# Substitutions in an antibody Fv against a putative phage-related transcriptional factor

The target was a putative phage-related transcriptional factor from Clostridium.

Target sequence: MIKIYISDLLGKYKKNQAWLAQETGIRPASISNFYYEKVKRIELDQLEAIYKAFKQLDKNIKFTDIINIVDNEEKAKD

Starting heavy chain (HC) and light chain (LC), each numbered sequentially: VH: QVQLVQSGAEVKKPGASVKVSCKASGYLSTDDRINWMRQAPGQGLEWMGWIEVLFSVTKYADKFQGRVTFTLDTSISTAYMELSRLRSDDTAVYYCARDNSFNTYFRYWGQGTLVTVSS VL: DVVMTQSPLSLPVTLGQPASISCRSSQSLLHSPHKNNLHWYLQKPGQSPQLLIYKVSNRASGVPDRFSGSGSGTDFTLKISRVEAEDVGVYYCMQSVLALDTFGQGTKLEIK

Structure prediction before any mutation:
């Protein structure tokens, strides 16, 4: 399955949803839905903005730190 | 194996701009970054910032914010650093170095580009 | 910003003797994601810097085993067990823990 790690990342860098909304320009309601994993879809420009926001905090961030596959079968095919 | 080749030395007047190129010998992958450092004569290394291939994300050291711009041309595996409103204390050797998000250390450096700012 | 402070800044050493260079960070690098992102470079006279040690203690390819690195938190050390003439140059530590990289001031190693 696909998992969004926005809540984990906000905790890791001691940031809140308000910071992410401000940094990305994404509406606070959408940030809340991402945080609580209440979405079935996410726009590509939202993903890019979120990546850029966390990349400004930590140059070690990879795109897969934000959204990734968590199915062992898919990982094993690598 | 991996080589970074920088453009040649430059002499500039105060107030001008300089653009230094850094060409990688291989293809730049999406997780690669080009870092820029400088070294004034007799001084230590100073990190200026980086540009990442994925989305051309940039980070600049505060000292250079507003005067430096990093760009990429991935079709020719080349990074550029442009420093504007030059002053005499910008006289330095400028280095590029490649890293990535998995390994944030600089194994290979460019040969350096001397930029001299004099009136 | 994390400030990296090296000591000594000048290190005259007799050929064949050990040398030790200290690097201290203004903040603990025990920040959970990247605590070991502390690296060492050597800049030989007239050359570009070269990677010596990465992630505290790993020797880069081609680096002799007389070089070793250690440390954690705020205190890191580069050791040379027996200094050779080719070891002359300026040694820099660098941290790459978060978004900003910072170098130490450099330690100039000379044969006395």
């Amino acid at each position: 399955m696909i998992k969004i790690y926005i809540s984990d990342l906000l905790g890791k860098y001691k940031k809140n949803q308000a910071w992410l909304a401000q940094e990305t320009g994404i509406r606070p309601a959408s940030i809340s839905n991402f945080y609580y994993e209440k979405v079935k879809r996410i726009e590509l420009d939202q993903l890019e903005a979120i990546y850029k926001a966390f990349k400004q905090l930590d140059k070690n961030i990879k795109f897969t730190d934000i959204i990734n596959i968590v199915d062992n079968e898919e990982k094993a095919k690598d | 194996q991996v080589q970074l080749v920088q453009s040649g030395a430059e002499v500039k007047k105060p107030g001008a701009s300089v653009k230094v190129s850094c060409k990688a010998s291989g293809y730049l992958s999406t997780d690669d970054r080009i870092n820029w450092m400088r070294q004034a004569p007799g001084q230590g290394l100073e990190w200026m910032g980086w540009i990442e291939v994925l989305f051309s994300v940039t980070k600049y050291a505060d000292k250079f914010q507003g005067r430096v711009t990093f760009t990429l041309d991935t079709s020719i595996s080349t990074a550029y650093m442009e420093l504007s409103r030059l002053r005499s204390d910008d006289t330095a050797v400028y280095y590029c170095a490649r890293d990535n998000s998995f390994n944030t250390y600089f194994r290979y450096w460019g040969q350096g580009t001397l930029v001299t700012v004099s009136s | 910003d994390v400030v990296m402070t090296q000591s000594p800044l000048s290190l005259p050493v007799t050929l064949g003797q050990p040398a030790s260079i200290s690097c201290r960070s203004s903040q603990s690098l025990l920040h959970s994601p990247h605590k070991n992102n502390l690296h060492w470079y050597l800049q030989k006279p007239g050359q570009s810097p070269q990677l010596l040690i990465y992630k505290v203690s790993n020797r880069a390819s081609g680096v002799p085993d007389r070089f070793s690195g250690s440390g954690s938190g705020t205190d890191f050390t580069l050791k040379i067990s027996r200094v050779e003439a080719e070891d002359v140059g300026v040694y820099y530590c660098m941290q790459s823990v978060l978004a900003l990289d910072t170098f130490g001031q450099g330690t100039k190693l000379e044969i006395k």

All structures and binding outcomes described here were computed rather than measured.

## Design 1: LC P33Y

When LC P33Y was modeled, the complex was about as stable as before. Proline at this CDR-L1 position rested against target K12, and tyrosine did the same, finding no further partner for its larger ring. The starting sequence remained the template, the best design so far and the basis for the next.

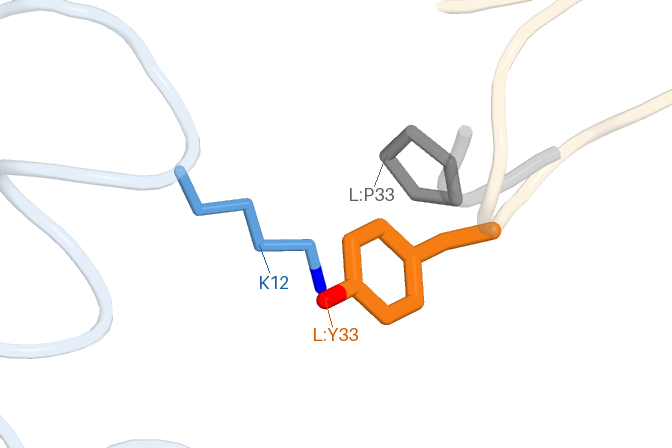
LC P33Y near target K12, with the old side chain in gray, the new one in orange and target residues in blue. The close-ups each come from a single predicted structure, whose polar contacts are dashed; a bond that most other predictions lack is treated as absent in the text.

## Design 2: LC A99G

As a result of LC A99G, predicted affinity fell. This CDR-L3 alanine had touched target L57, whereas the glycine variant could not be placed reliably. Glycine removes a methyl group and frees the backbone, and either effect may have weakened the contact. Alanine was kept.

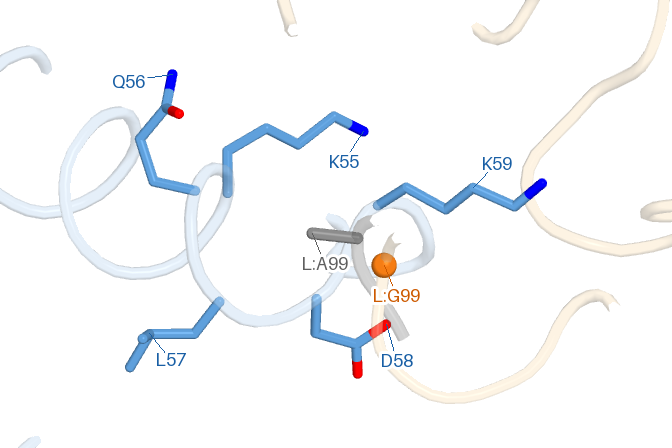
LC A99G beside target residues K55 through K59.

## Design 3: HC R33D

In silico, HC R33D lowered affinity sharply. The CDR-H1 arginine lay close to two like charges, target K55 and K59, but it also packed against that K59 and hydrogen-bonded to its backbone. Aspartate offered a complementary charge, yet gave no dependable binding geometry. Arginine's reach and hydrogen-bond donors probably outweighed any repulsion. The template stood.

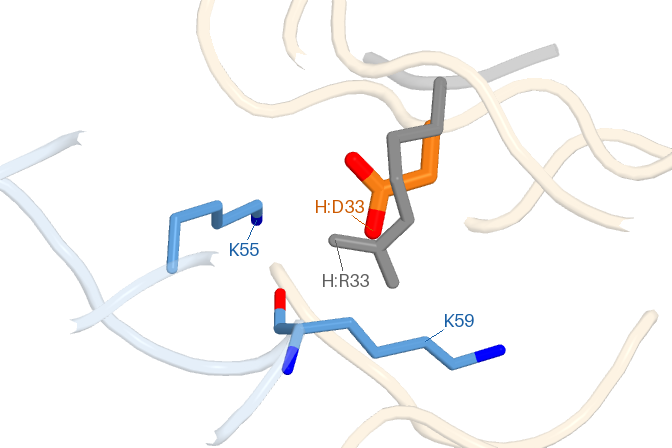
HC R33D with target K55 and K59.

## Design 4: LC A99I

Modeling LC A99I left the stability of the complex essentially unchanged. Isoleucine leaned on target K59, where alanine had met target L57. Elsewhere, HC F55 lost contact with target K52, and HC K59 lost its hydrogen bond to the backbone of target Q56. Together with the glycine result, this suggested that a side chain helped here but extra bulk brought no net benefit. Alanine stayed.

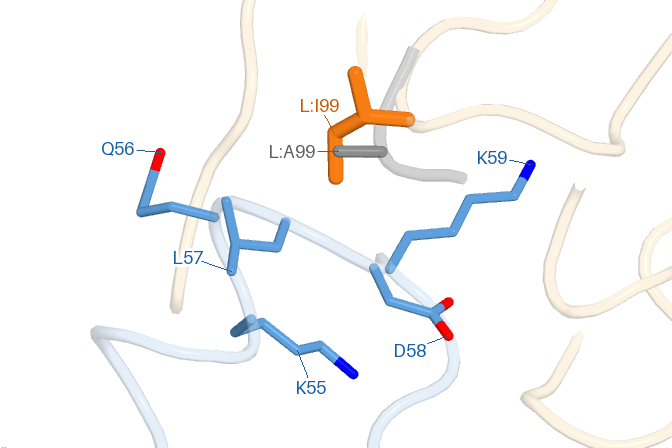
LC A99I alongside target residues K55 through K59.

## Design 5: HC T104P

With HC T104P, predicted affinity rose. Threonine in CDR-H3 had packed against target K59, and proline lay against target N60 instead. Because its ring restricts the backbone, proline may have held the loop in a shape suited to binding. This design became the template.

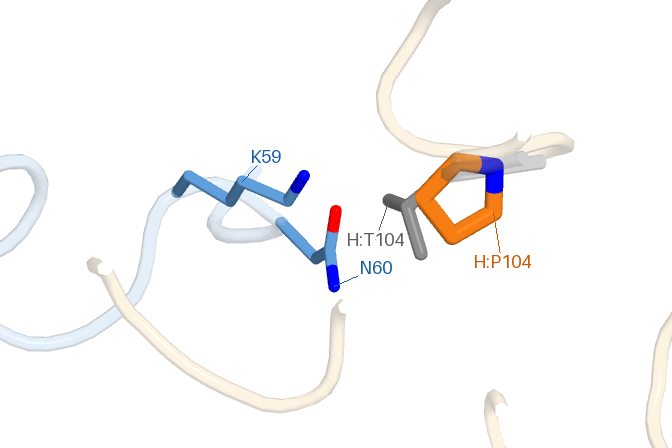
HC T104P with target K59 and N60.

## Design 6: HC R33P

HC R33P was expected to lower affinity. In this template, arginine hydrogen-bonded to target N60 as well as to the backbone of target K59. Proline, which cannot donate hydrogen bonds, kept only the packing against that lysine.

The effects spread. HC D99 lost its salt bridge to target K59, while HC K59 and HC S101 lost hydrogen bonds to target Q56 and K55, respectively. A new hydrogen bond from HC N35 to target K59 and packing of HC E52 against target Y51 apparently did not compensate. Arginine was retained.

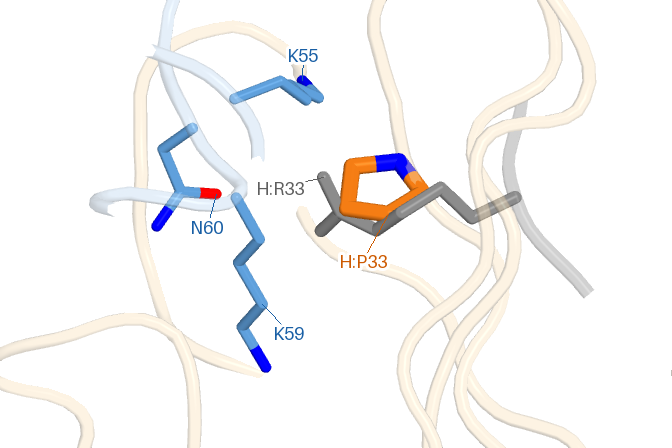
HC R33P near target K55, K59 and N60.

## Design 7: HC E52Y + HC L54M

When HC E52Y + HC L54M was modeled, the complex was strongly destabilized. Both CDR-H2 residues had engaged target Y51, glutamate through a hydrogen bond and leucine through packing, and glutamate also touched target K55. The variant's placement was too uncertain to assign new contacts, and the loss could not be attributed to either substitution alone. Neither was kept.

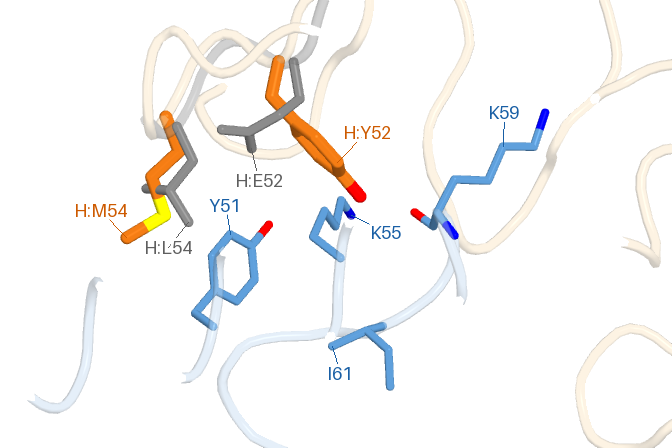
HC E52Y + HC L54M laid onto the earlier design's pose, with target Y51, K55, K59 and I61.

## Design 8: HC R33D

As a result of HC R33D, now on the template carrying HC P104, much of the predicted affinity was again lost. Arginine's contacts with target K59 and N60 gave way to a poorly defined complex. The CDR-H3 proline had not made aspartate tolerable, and the template was unchanged.

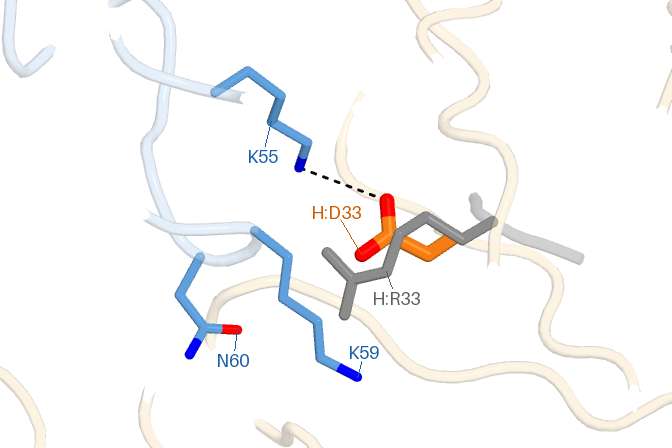
HC R33D with target K55, K59 and N60.

## Design 9: HC D31Y

In silico, HC D31Y raised affinity greatly. The CDR-H1 aspartate had made no consistent contact. Tyrosine packed against target Y51 and K62 and hydrogen-bonded to the backbone of target F63. Nearby, HC E52 gained a salt bridge to target K55 and HC V57 reached target Y51, although HC F55 parted from target K52.

Tyrosine probably suited this site because its ring can cover both aromatic surface and a lysine's hydrocarbon stem, while its hydroxyl can satisfy a backbone polar group. The substitution joined HC T104P in the template.

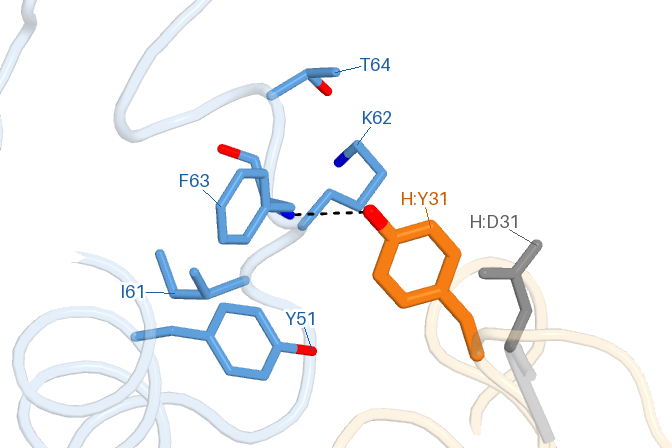
HC D31Y among target Y51, I61, K62, F63 and T64.

## Design 10: HC R33E

Modeling HC R33E gave a far less stable complex. Glutamate formed a salt bridge with target K55 but reproduced none of arginine's contacts with target K59 and N60. Meanwhile, HC E52 went from a salt bridge with target K55 to simple packing, and HC K59 lost its hydrogen bond to target Q56, though HC F55 regained target K52. The new ion pair thus seemed merely to replace an existing one, at the cost of several hydrogen bonds. Arginine stayed.

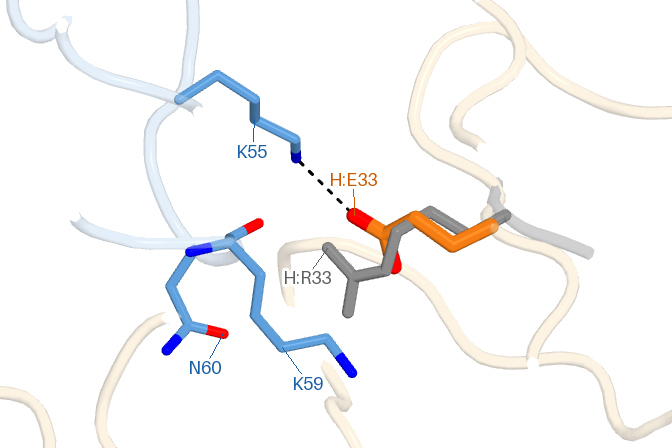
HC R33E beside target K55, K59 and N60.

## Design 11: HC T58S

With HC T58S, predicted affinity was neither gained nor lost to any clear extent. Both residues hydrogen-bonded to target Q56 through the CDR-H2 backbone, which probably explained why threonine's methyl group mattered little. The template kept threonine.

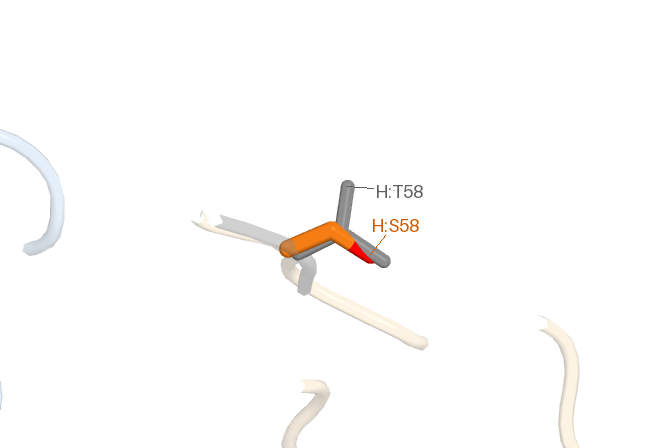
HC T58S, with no target residue close enough to be drawn.

## Design 12: HC R33Y

HC R33Y was expected to lower affinity severely. Where arginine had bonded to target K59 and N60, tyrosine yielded no trustworthy arrangement of the complex. Size alone seemed insufficient, since a rigid ring with one hydroxyl is a poor mimic of a flexible chain ending in several donors. The substitution was dropped.

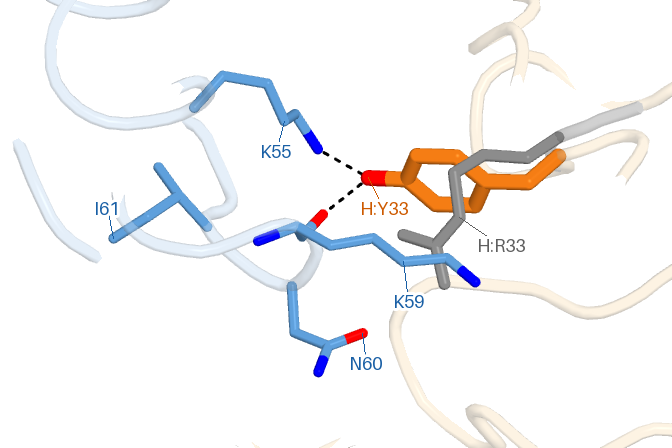
HC R33Y with target K55, K59, N60 and I61.

## Design 13: LC V97Y

When LC V97Y was modeled, the complex was largely unaffected. The CDR-L3 valine only grazed target D58 and N60, and tyrosine found no lasting partner, so this position appeared to contribute little. Valine remained in the template.

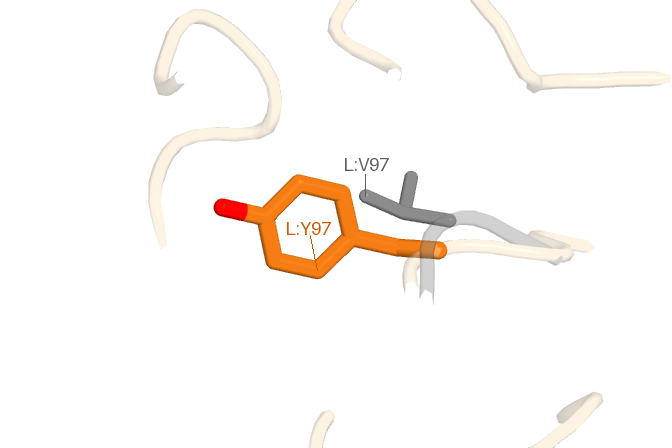
LC V97Y, with no target residue near enough to show.

## Design 14: HC F102Y + LC L100V

As a result of HC F102Y + LC L100V, predicted affinity increased. In CDR-H3, tyrosine lay against target K62 just as phenylalanine had. In CDR-L3, neither leucine nor valine made sustained contact with the target. HC K59 also lost its hydrogen bond to target Q56. These contacts did not explain the gain, and neither substitution was tested alone. Both entered the template.

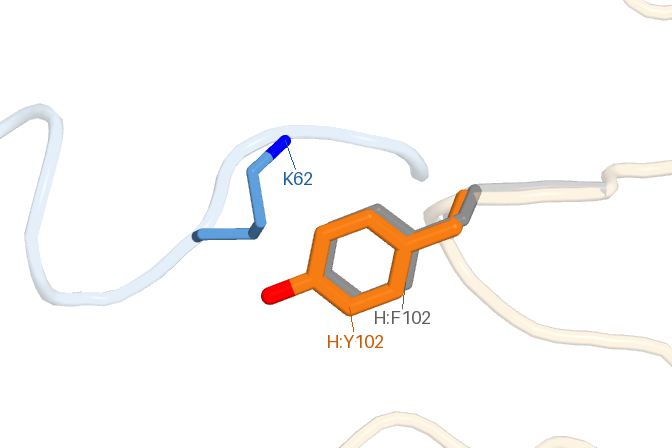
HC F102Y beside target K62.

## Design 15: HC E52L

In silico, HC E52L lowered affinity steeply. Glutamate had made a hydrogen bond to target Y51 and a salt bridge to target K55. Leucine's side chain can form neither, and the variant had no well-defined bound position. This pointed to a need for the carboxylate, consistent with Design 7. Glutamate was kept.

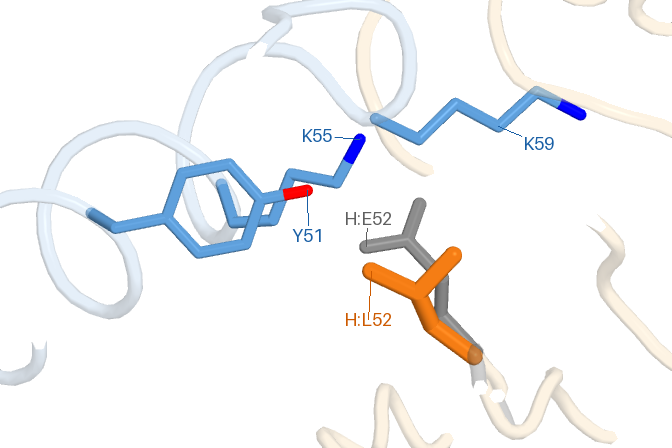
HC E52L laid onto the earlier design's pose, with target Y51, K55 and K59.

## The final design and what the predictions favored

Design 14 ranked best overall. It carried HC D31Y + HC F102Y + HC T104P + LC L100V and was predicted to bind far better than the start, through a confidently modeled interface.

Final sequences: VH: QVQLVQSGAEVKKPGASVKVSCKASGYLSTYDRINWMRQAPGQGLEWMGWIEVLFSVTKYADKFQGRVTFTLDTSISTAYMELSRLRSDDTAVYYCARDNSYNPYFRYWGQGTLVTVSS VL: DVVMTQSPLSLPVTLGQPASISCRSSQSLLHSPHKNNLHWYLQKPGQSPQLLIYKVSNRASGVPDRFSGSGSGTDFTLKISRVEAEDVGVYYCMQSVLAVDTFGQGTKLEIK

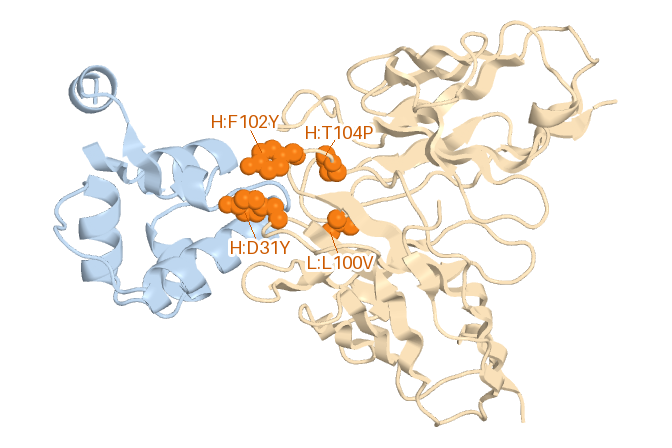
The whole final complex, with the target in pale blue, the binder in pale orange and side chains that differ from the start as orange spheres.

Around target Y51 and K55, on a helix, the predictions favored aromatic and aliphatic packing from HC Y31, HC L54, HC F55 and HC V57, together with the carboxylate of HC E52. HC Y31 also reached target K62 and the backbone of target F63.

Along the target loop from D58 to K62, they favored a more polar network. HC R33 supplied hydrogen bonds, HC D99 and LC D101 paired with target K59, and LC H34 bonded to target D58. Proline was preferred to threonine at HC 104, and an aromatic ring at HC 102 covered target K62.

The predictions argued against replacing HC R33, even with an acid that complemented the nearby lysines, and against leucine at HC 52 or glycine at LC 99. Added bulk at LC 33, LC 97 or LC 99 brought no clear benefit. On this lysine-rich surface, they favored preserving specific hydrogen bonds and salt bridges over simply adding negative charge.